# Tuning a minibinder against a deazaflavin-dependent oxidoreductase

The target is a nitroreductase family deazaflavin-dependent oxidoreductase from Ktedonobacterales.

Target sequence: MNEHEWMAYNRQLVEEFRTQGGVVQGWQPLILLTTRGARSGQARIYPLIAVPDGDHYIAVASAGGAPKNPQWYYNLLAYPDVTIEVGEKTFQATARLLTGKQREEAFAKAVAVFAPYEEYQKNITREIPVFLLERQ

Starting minibinder: GEKLSEEEVIELLLKAIVERIKMEEAIERFKKAKSKEEKKRIAKEVTKSFAKAMQYLVKIQGHLGPSLYFKYENRLHSLYNELEKLARQ

Predicted complex (target, then binder):
Amino acid sequence: MNEHEWMAYNRQLVEEFRTQGGVVQGWQPLILLTTRGARSGQARIYPLIAVPDGDHYIAVASAGGAPKNPQWYYNLLAYPDVTIEVGEKTFQATARLLTGKQREEAFAKAVAVFAPYEEYQKNITREIPVFLLERQ
Amino acid sequence: GEKLSEEEVIELLLKAIVERIKMEEAIERFKKAKSKEEKKRIAKEVTKSFAKAMQYLVKIQGHLGPSLYFKYENRLHSLYNELEKLARQ
């Protein structure tokens, strides 16, 4: 899916999220992650499953189990300062790619919130990247 | 995105729909299950089918329009969330 089509799809989810007080009917709780595009420099908004970790959030780059990492993974590597919307609140965060034991522990927390992450990992060869979104 | 023939897109979509039907049937069995152990087993079954359905669907994401893709994805998430709510009762 090219960037324009992907933006149109996310716009549907984003619009419902924002007009319904941070709720998308029928979905698990979500956050909106606003990144800067690694190539374009343009703001890009991605709805993600909400995985809280204290005052921070865990972002799992599963891409619905796709074989390639999602674009926002590369965006975060290039521009780690992001905006998070949760419910009707907005705050700034810094994305930190987790590795080793920290990655394993965060992924386990994410699986506890959304069990399909574990099934995705079983079915793909790439290790799903996990970020901690540290509230500024 | 890999280029897929129309036949390949249809095949993957049908596979996603089959997994969605498995989810629907398993959720009905979950509602009727009486033991914690059976409920856990069925929940794992639903989770596996959700993941498979999503993985088929993402392969054809670029070949469906945004509205149609959202319709299929939204249905899968709605079913999975229904299971999660039932499991918390």

Every structure and effect described here is a computational prediction, not a measurement.

Step 1. Q: Does F50G leave the binder's predicted affinity intact?

A: No, predicted affinity drops sharply. In the parent, for now the starting design, F50 sits on helix 2 and rests against the target's F114 and P116. With glycine there, the model cannot place the binder with confidence. Aromatic rings pair well with phenylalanine and proline, so the substitution probably removes a hydrophobic anchor, and glycine may also loosen the helix. The parent stays.

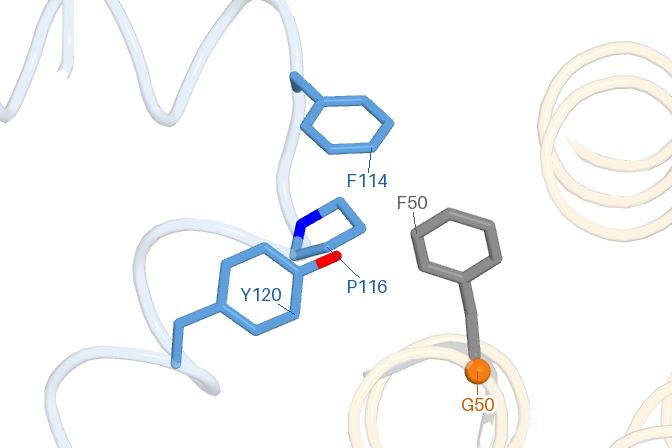
F50G beside target F114, P116 and Y120, with the old side chain in gray, the new one in orange and target residues in blue. Only one of the repeated predictions is pictured each time, with dashes for its possible hydrogen bonds; some don't hold up in repeat predictions, and the text doesn't count them.

Step 2. Q: Is binding predicted to rise after A51L?

A: No, it falls a long way. The binder's A51, also on helix 2, tucks against target E119 and Y120, while the leucine variant has no reliable bound arrangement. Alanine lets a helix approach its partner closely, and the likely problem is that leucine needs more room than this spot offers. We keep the alanine.

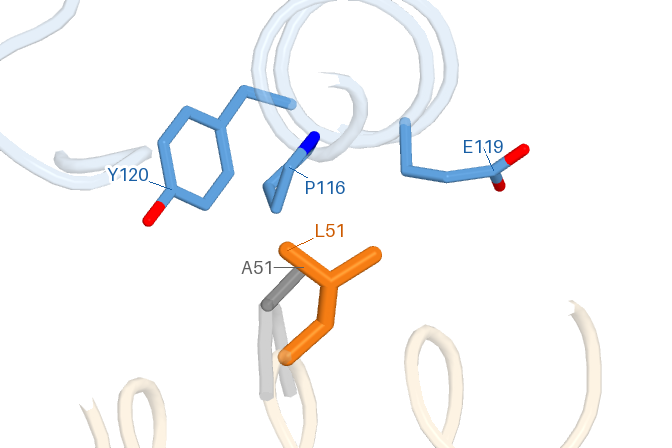
A51L with target P116, E119 and Y120.

Step 3. Q: Do K48Y, V58P and Q61W together leave the binder better or worse than the parent?

A: Much worse, by prediction. The binder's W61 keeps the old contact with target M1, adds Y9 and hydrogen bonds to E5, while its Y80 gains a bond to the backbone of target A115. But Y48 only grazes target E119, and P58 gives up the valine's hold on target G64 and A66. Nearby, binder Q55 loses target G65 and Y120. Proline lacks the backbone NH that a helix relies on, making distortion of helix 2 a plausible cause, though the three effects cannot be separated. None is kept.

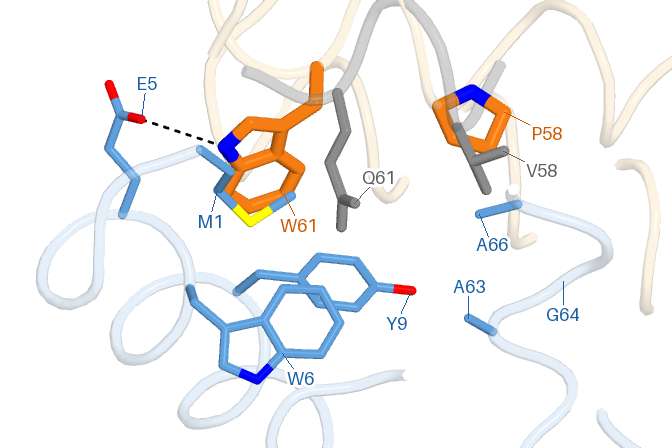
Q61W and V58P with target residues including M1, E5, Y9, G64 and A66.

Step 4. Q: Does predicted affinity survive K48G, N81L and E84Q?

A: Yes, it is about the same. The binder's G48 nearly loses touch with target E119. On helix 3, L81 extends its contact from target G26 to W27 and Q28, and Q84 hydrogen bonds to target Q28 and the backbone of V113. Binder H77 also reaches target F114. These changes may each matter little, or gains may cancel losses. With no net benefit, the parent stands.

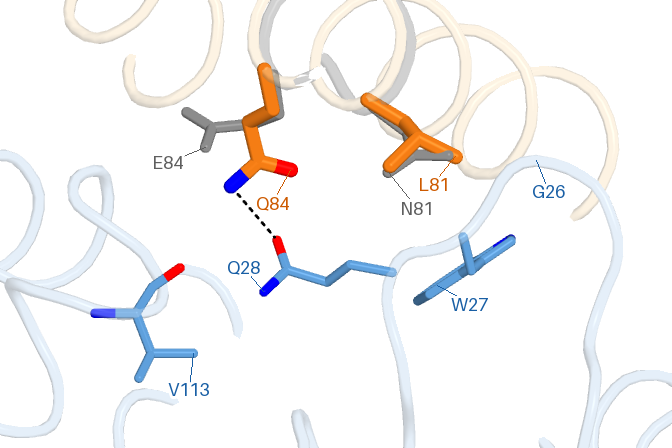
N81L and E84Q with target G26, W27, Q28 and V113.

Step 5. Q: Does modelled binding rise with Q61L, S67T and F70L?

A: No, it falls steeply, and the placement of the binder becomes uncertain. In the parent, Q61 touches target M1, S67 has no lasting partner, and F70 on helix 3 lies across target Y9, Q12 and L13. Replacing that broad ring with leucine is a natural suspect, since it could leave the target's helix poorly covered, but the other substitutions may share the blame. All three are dropped.

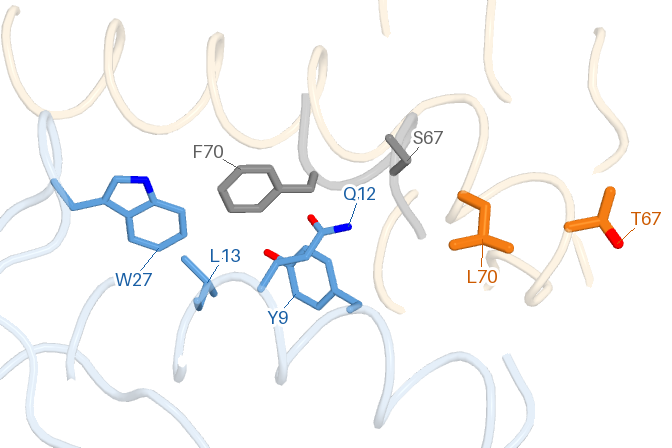
F70L and S67T, laid onto the parent's pose, with target Y9, Q12, L13 and W27.

Step 6. Q: Is M54L predicted to bind better or worse than the parent?

A: Worse. The binder's M54, on helix 2, leans on target Y120. Leucine keeps that contact and adds target G64, so the contacts alone do not explain the decline. Perhaps methionine's flexible, sulfur-bearing chain settles against the aromatic ring better than a branched one can. Methionine stays.

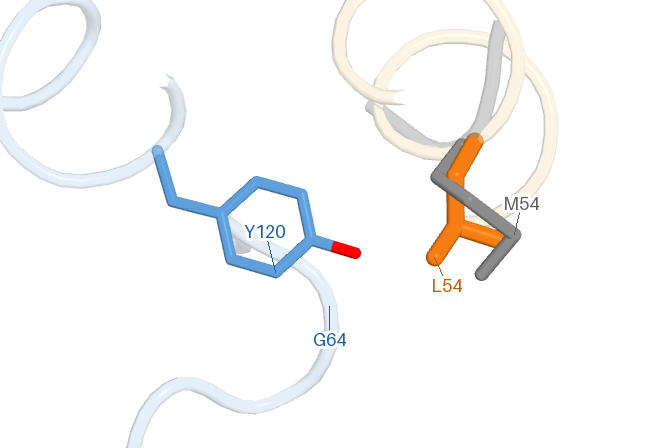
M54L with target G64 and Y120.

Step 7. Q: Is the expected affinity intact after P66S?

A: Yes, it is essentially unchanged. Near the start of helix 3, the binder's P66 meets target E5 and Y9, and serine retains only Y9. Both residues are comfortable at the beginning of a helix, and the E5 contact seems to contribute little. The parent carries on unchanged.

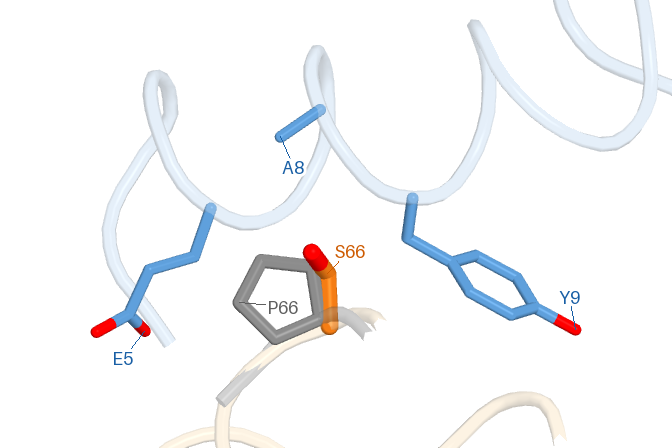
P66S with target E5, A8 and Y9.

Step 8. Q: Does S78E raise predicted binding?

A: No, it stays flat. The binder's S78, on helix 3, forms a backbone-to-backbone hydrogen bond with target G26, whereas E78 simply rests against that residue. The bond appears dispensable, or the new packing makes up for it, and the added negative charge has no evident net cost. Serine is retained.

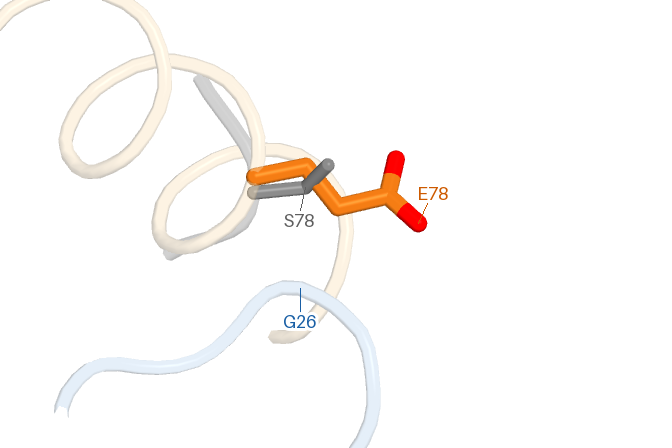
S78E with target G26.

Step 9. Q: Does Y80L leave the binder better or worse off than the parent?

A: Far worse in the prediction. The binder's Y80, on helix 3, shares the target's F114 and P116 with binder F50. Leucine still touches both, and the only contact lost is between binder V58 and target G64, which hardly accounts for so large a drop. One reading is that this patch needs the broad, flat face of an aromatic ring, and that hydrophobicity alone is not enough. Tyrosine remains.

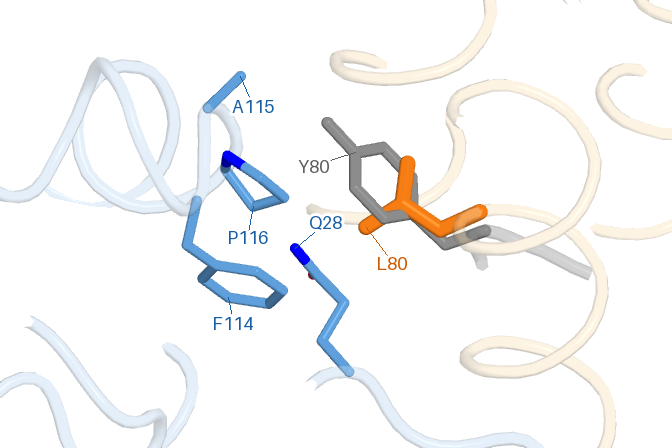
Y80L with target Q28, F114, A115 and P116.

Step 10. Q: Do V58T, H77W and R88S preserve predicted affinity?

A: No, it drops heavily. The binder's T58 meets target G64 and A66 just as valine does, and position 88 has no consistent target contact before or after. On helix 3, W77 spreads from the histidine's partner, target W27, onto Q28, I49 and F114, while binder M54 picks up target G64. The contacts offer no clear explanation. Tryptophan may crowd the site, or threonine's hydroxyl may be buried without a partner. The set is discarded.

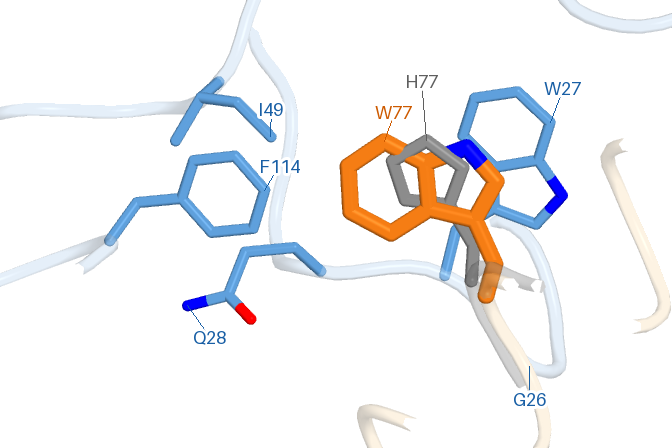
H77W with target G26, W27, Q28, I49 and F114.

Step 11. Q: Does binding rise in the model after Y80D?

A: No, it falls dramatically. The tyrosine's packing against target F114 and P116 gives way to a complex the model cannot settle on. Aspartate is short and charged, a poor match for a nonpolar surface. Together with the leucine result, this suggests that binder position 80 needs a large ring, and we leave it as it is.

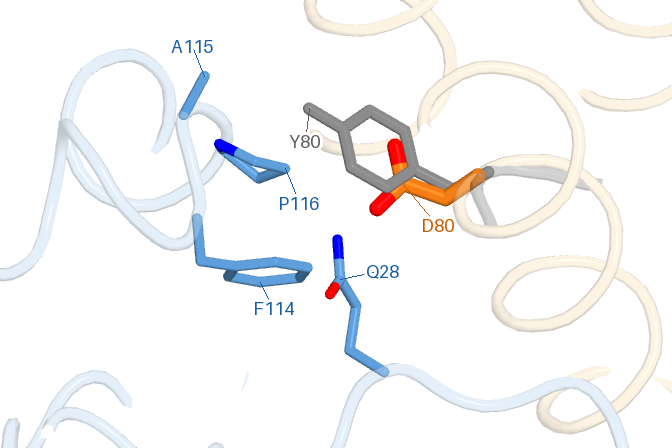
Y80D, laid onto the parent's pose, with target Q28, F114, A115 and P116.

Step 12. Q: Is E73Q predicted to bind better or worse than the parent?

A: Better. The binder's E73, on helix 3, hydrogen bonds to target Y9 and lies against target W27. Glutamine keeps W27 but lets go of Y9, as does binder F70. Target Y9 instead packs against binder Q61 and hydrogen bonds to the backbones of binder Q61 and G65. A neutral amide is probably easier to bury among aromatic rings than a charged carboxylate, and Y9 may be better placed with its new partners. This variant becomes the parent.

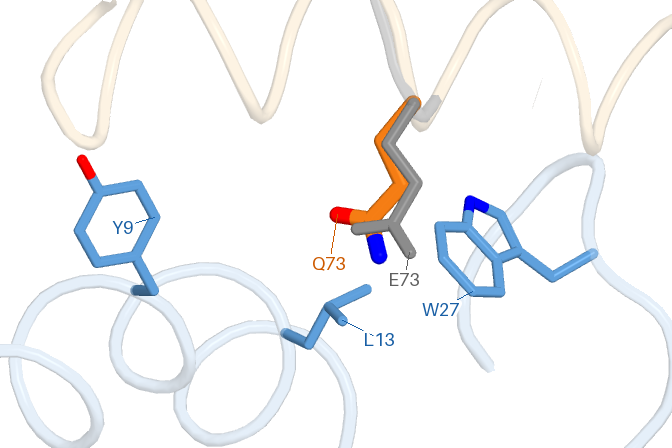
E73Q with target Y9, L13 and W27.

Step 13. Q: Does predicted affinity hold after Q55M, G65S and E84I?

A: It actually increases. On helix 2, the binder's Q55 hydrogen bonds to target N123 and the backbone of target G65. Methionine forfeits both bonds but still packs against target G65, Y120 and N123. In the binder's loop, S65 scarcely reaches target Y9, and the backbone of neighboring L64 takes over the hydrogen bond. Binder I84, like the glutamate before it, only brushes target Q28, which binder N81 now contacts. Nonpolar packing by methionine could be worth more than the lost bonds, but no substitution is tested alone. All three go into the new parent.

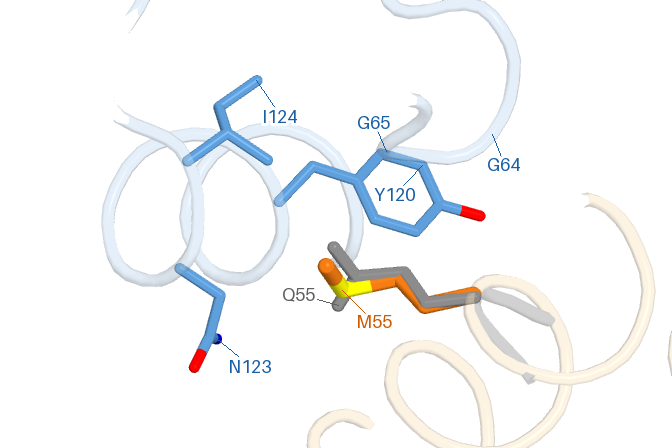
Q55M with target G64, G65, Y120, N123 and I124.

Step 14. Q: Is binding expected to rise with V58Y?

A: No, it falls. The binder's V58, on helix 2, fits against G64 and A66 in a target loop. Tyrosine keeps A66 and reaches target W6 and A63, but leaves G64. A compact side chain seems to suit this close approach to the target's backbone better than a long ring does. Valine stays.

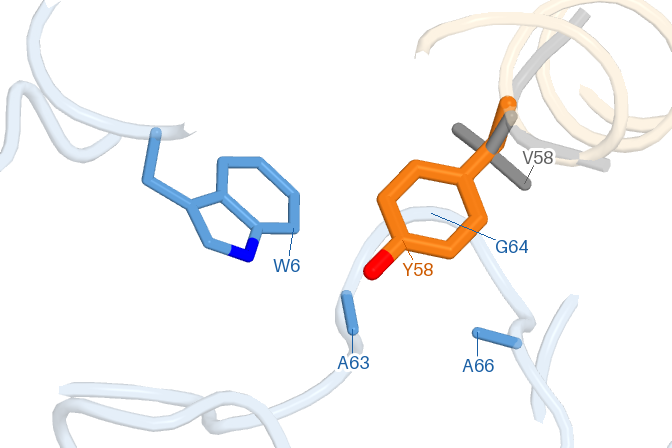
V58Y with target W6, A63, G64 and A66.

Step 15. Q: How do F50W, F70Y and N74L together compare with the parent?

A: Predicted binding is much worse. The binder's W50 keeps target F114 and P116, but Y70 moves from target Q12 and L13 to Y9 and W27. L74 trades the asparagine's hydrogen bond to target W27 for contact with G26. Target Y9 returns to bonding with binder Q73 and loses binder Q61 and L64. Contacts from binder P66 to target E5 and binder S78 to target G26 also reappear. Undoing the Y9 arrangement or losing the W27 bond could explain the fall, without singling out any one substitution. The parent is unchanged.

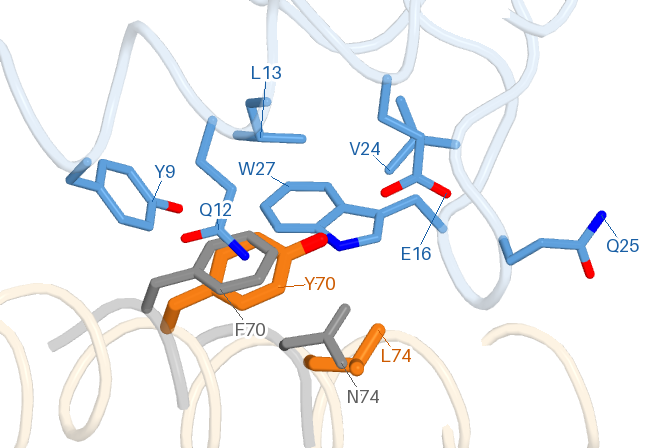
F70Y and N74L with target residues including Y9, Q12, L13 and W27.

Step 16. Q: Do A51L, M55H and F70S leave predicted affinity intact?

A: No, it drops sharply, and no dependable complex emerges. In the parent, A51 meets target E119 and Y120, M55 covers target G65, Y120 and N123, and F70 covers target Q12 and L13. A51L is already damaging alone in step 2 and may be enough here, so we learn little about the histidine or serine. None is adopted.

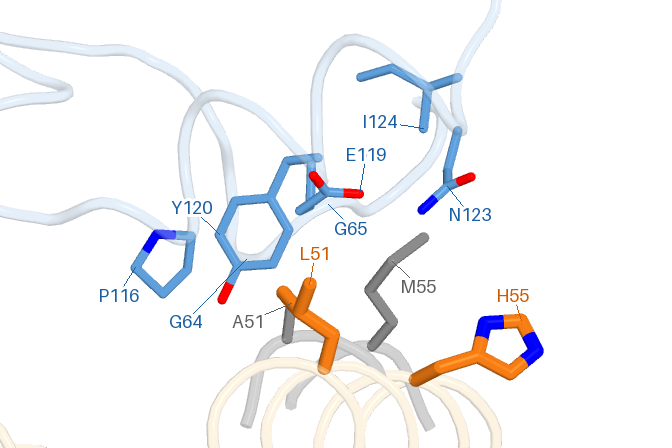
A51L and M55H with target residues including G65, E119, Y120 and N123.

The best design overall is the one from step 13, carrying Q55M, G65S, E73Q and E84I. It is predicted to bind far better than the start, with a confidently modelled interface.

Final sequence: GEKLSEEEVIELLLKAIVERIKMEEAIERFKKAKSKEEKKRIAKEVTKSFAKAMMYLVKIQGHLSPSLYFKYQNRLHSLYNELIKLARQ

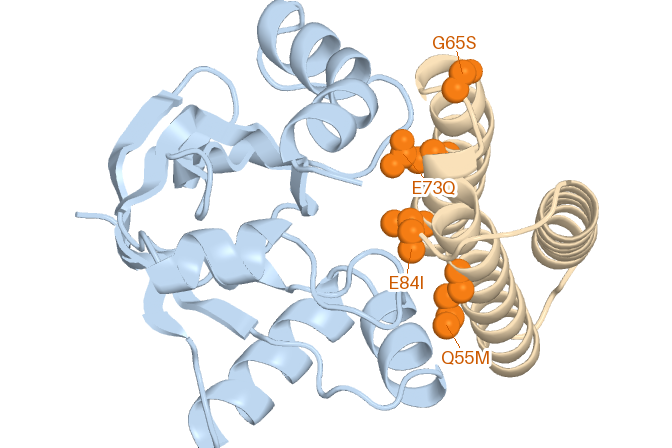
The final complex, with the target in pale blue, the binder in pale orange and side chains that differ from the start as orange spheres.

So what does this target want? The predictions favor aromatic rings at binder positions 50 and 80, covering target F114 and P116. Along helix 2, they favor a tiny residue at 51 against target E119 and Y120, methionine at 54 against Y120, and compact valine at 58 against G64 and A66. Methionine at 55 also fits, though its evidence comes from a combined change.

Around target Y9 and W27, the predictions favor neutral glutamine over glutamate at binder position 73, with the binder's backbone at 61 and 64 bonding to Y9. Binder F70 against target Q12 and L13, and binder H77 and N74 against target W27, look worth keeping, although none is tested alone. Binder positions 66 and 78 tolerate the substitutions tried, as do 48, 81 and 84 when changed together.

The predictions argue against stripping the rings from binder positions 50 or 80, adding bulk at 51 or 58, and putting leucine at 54. Extra contacts are no guarantee of stronger predicted binding here, where side chains of the right size and shape appear to count for more.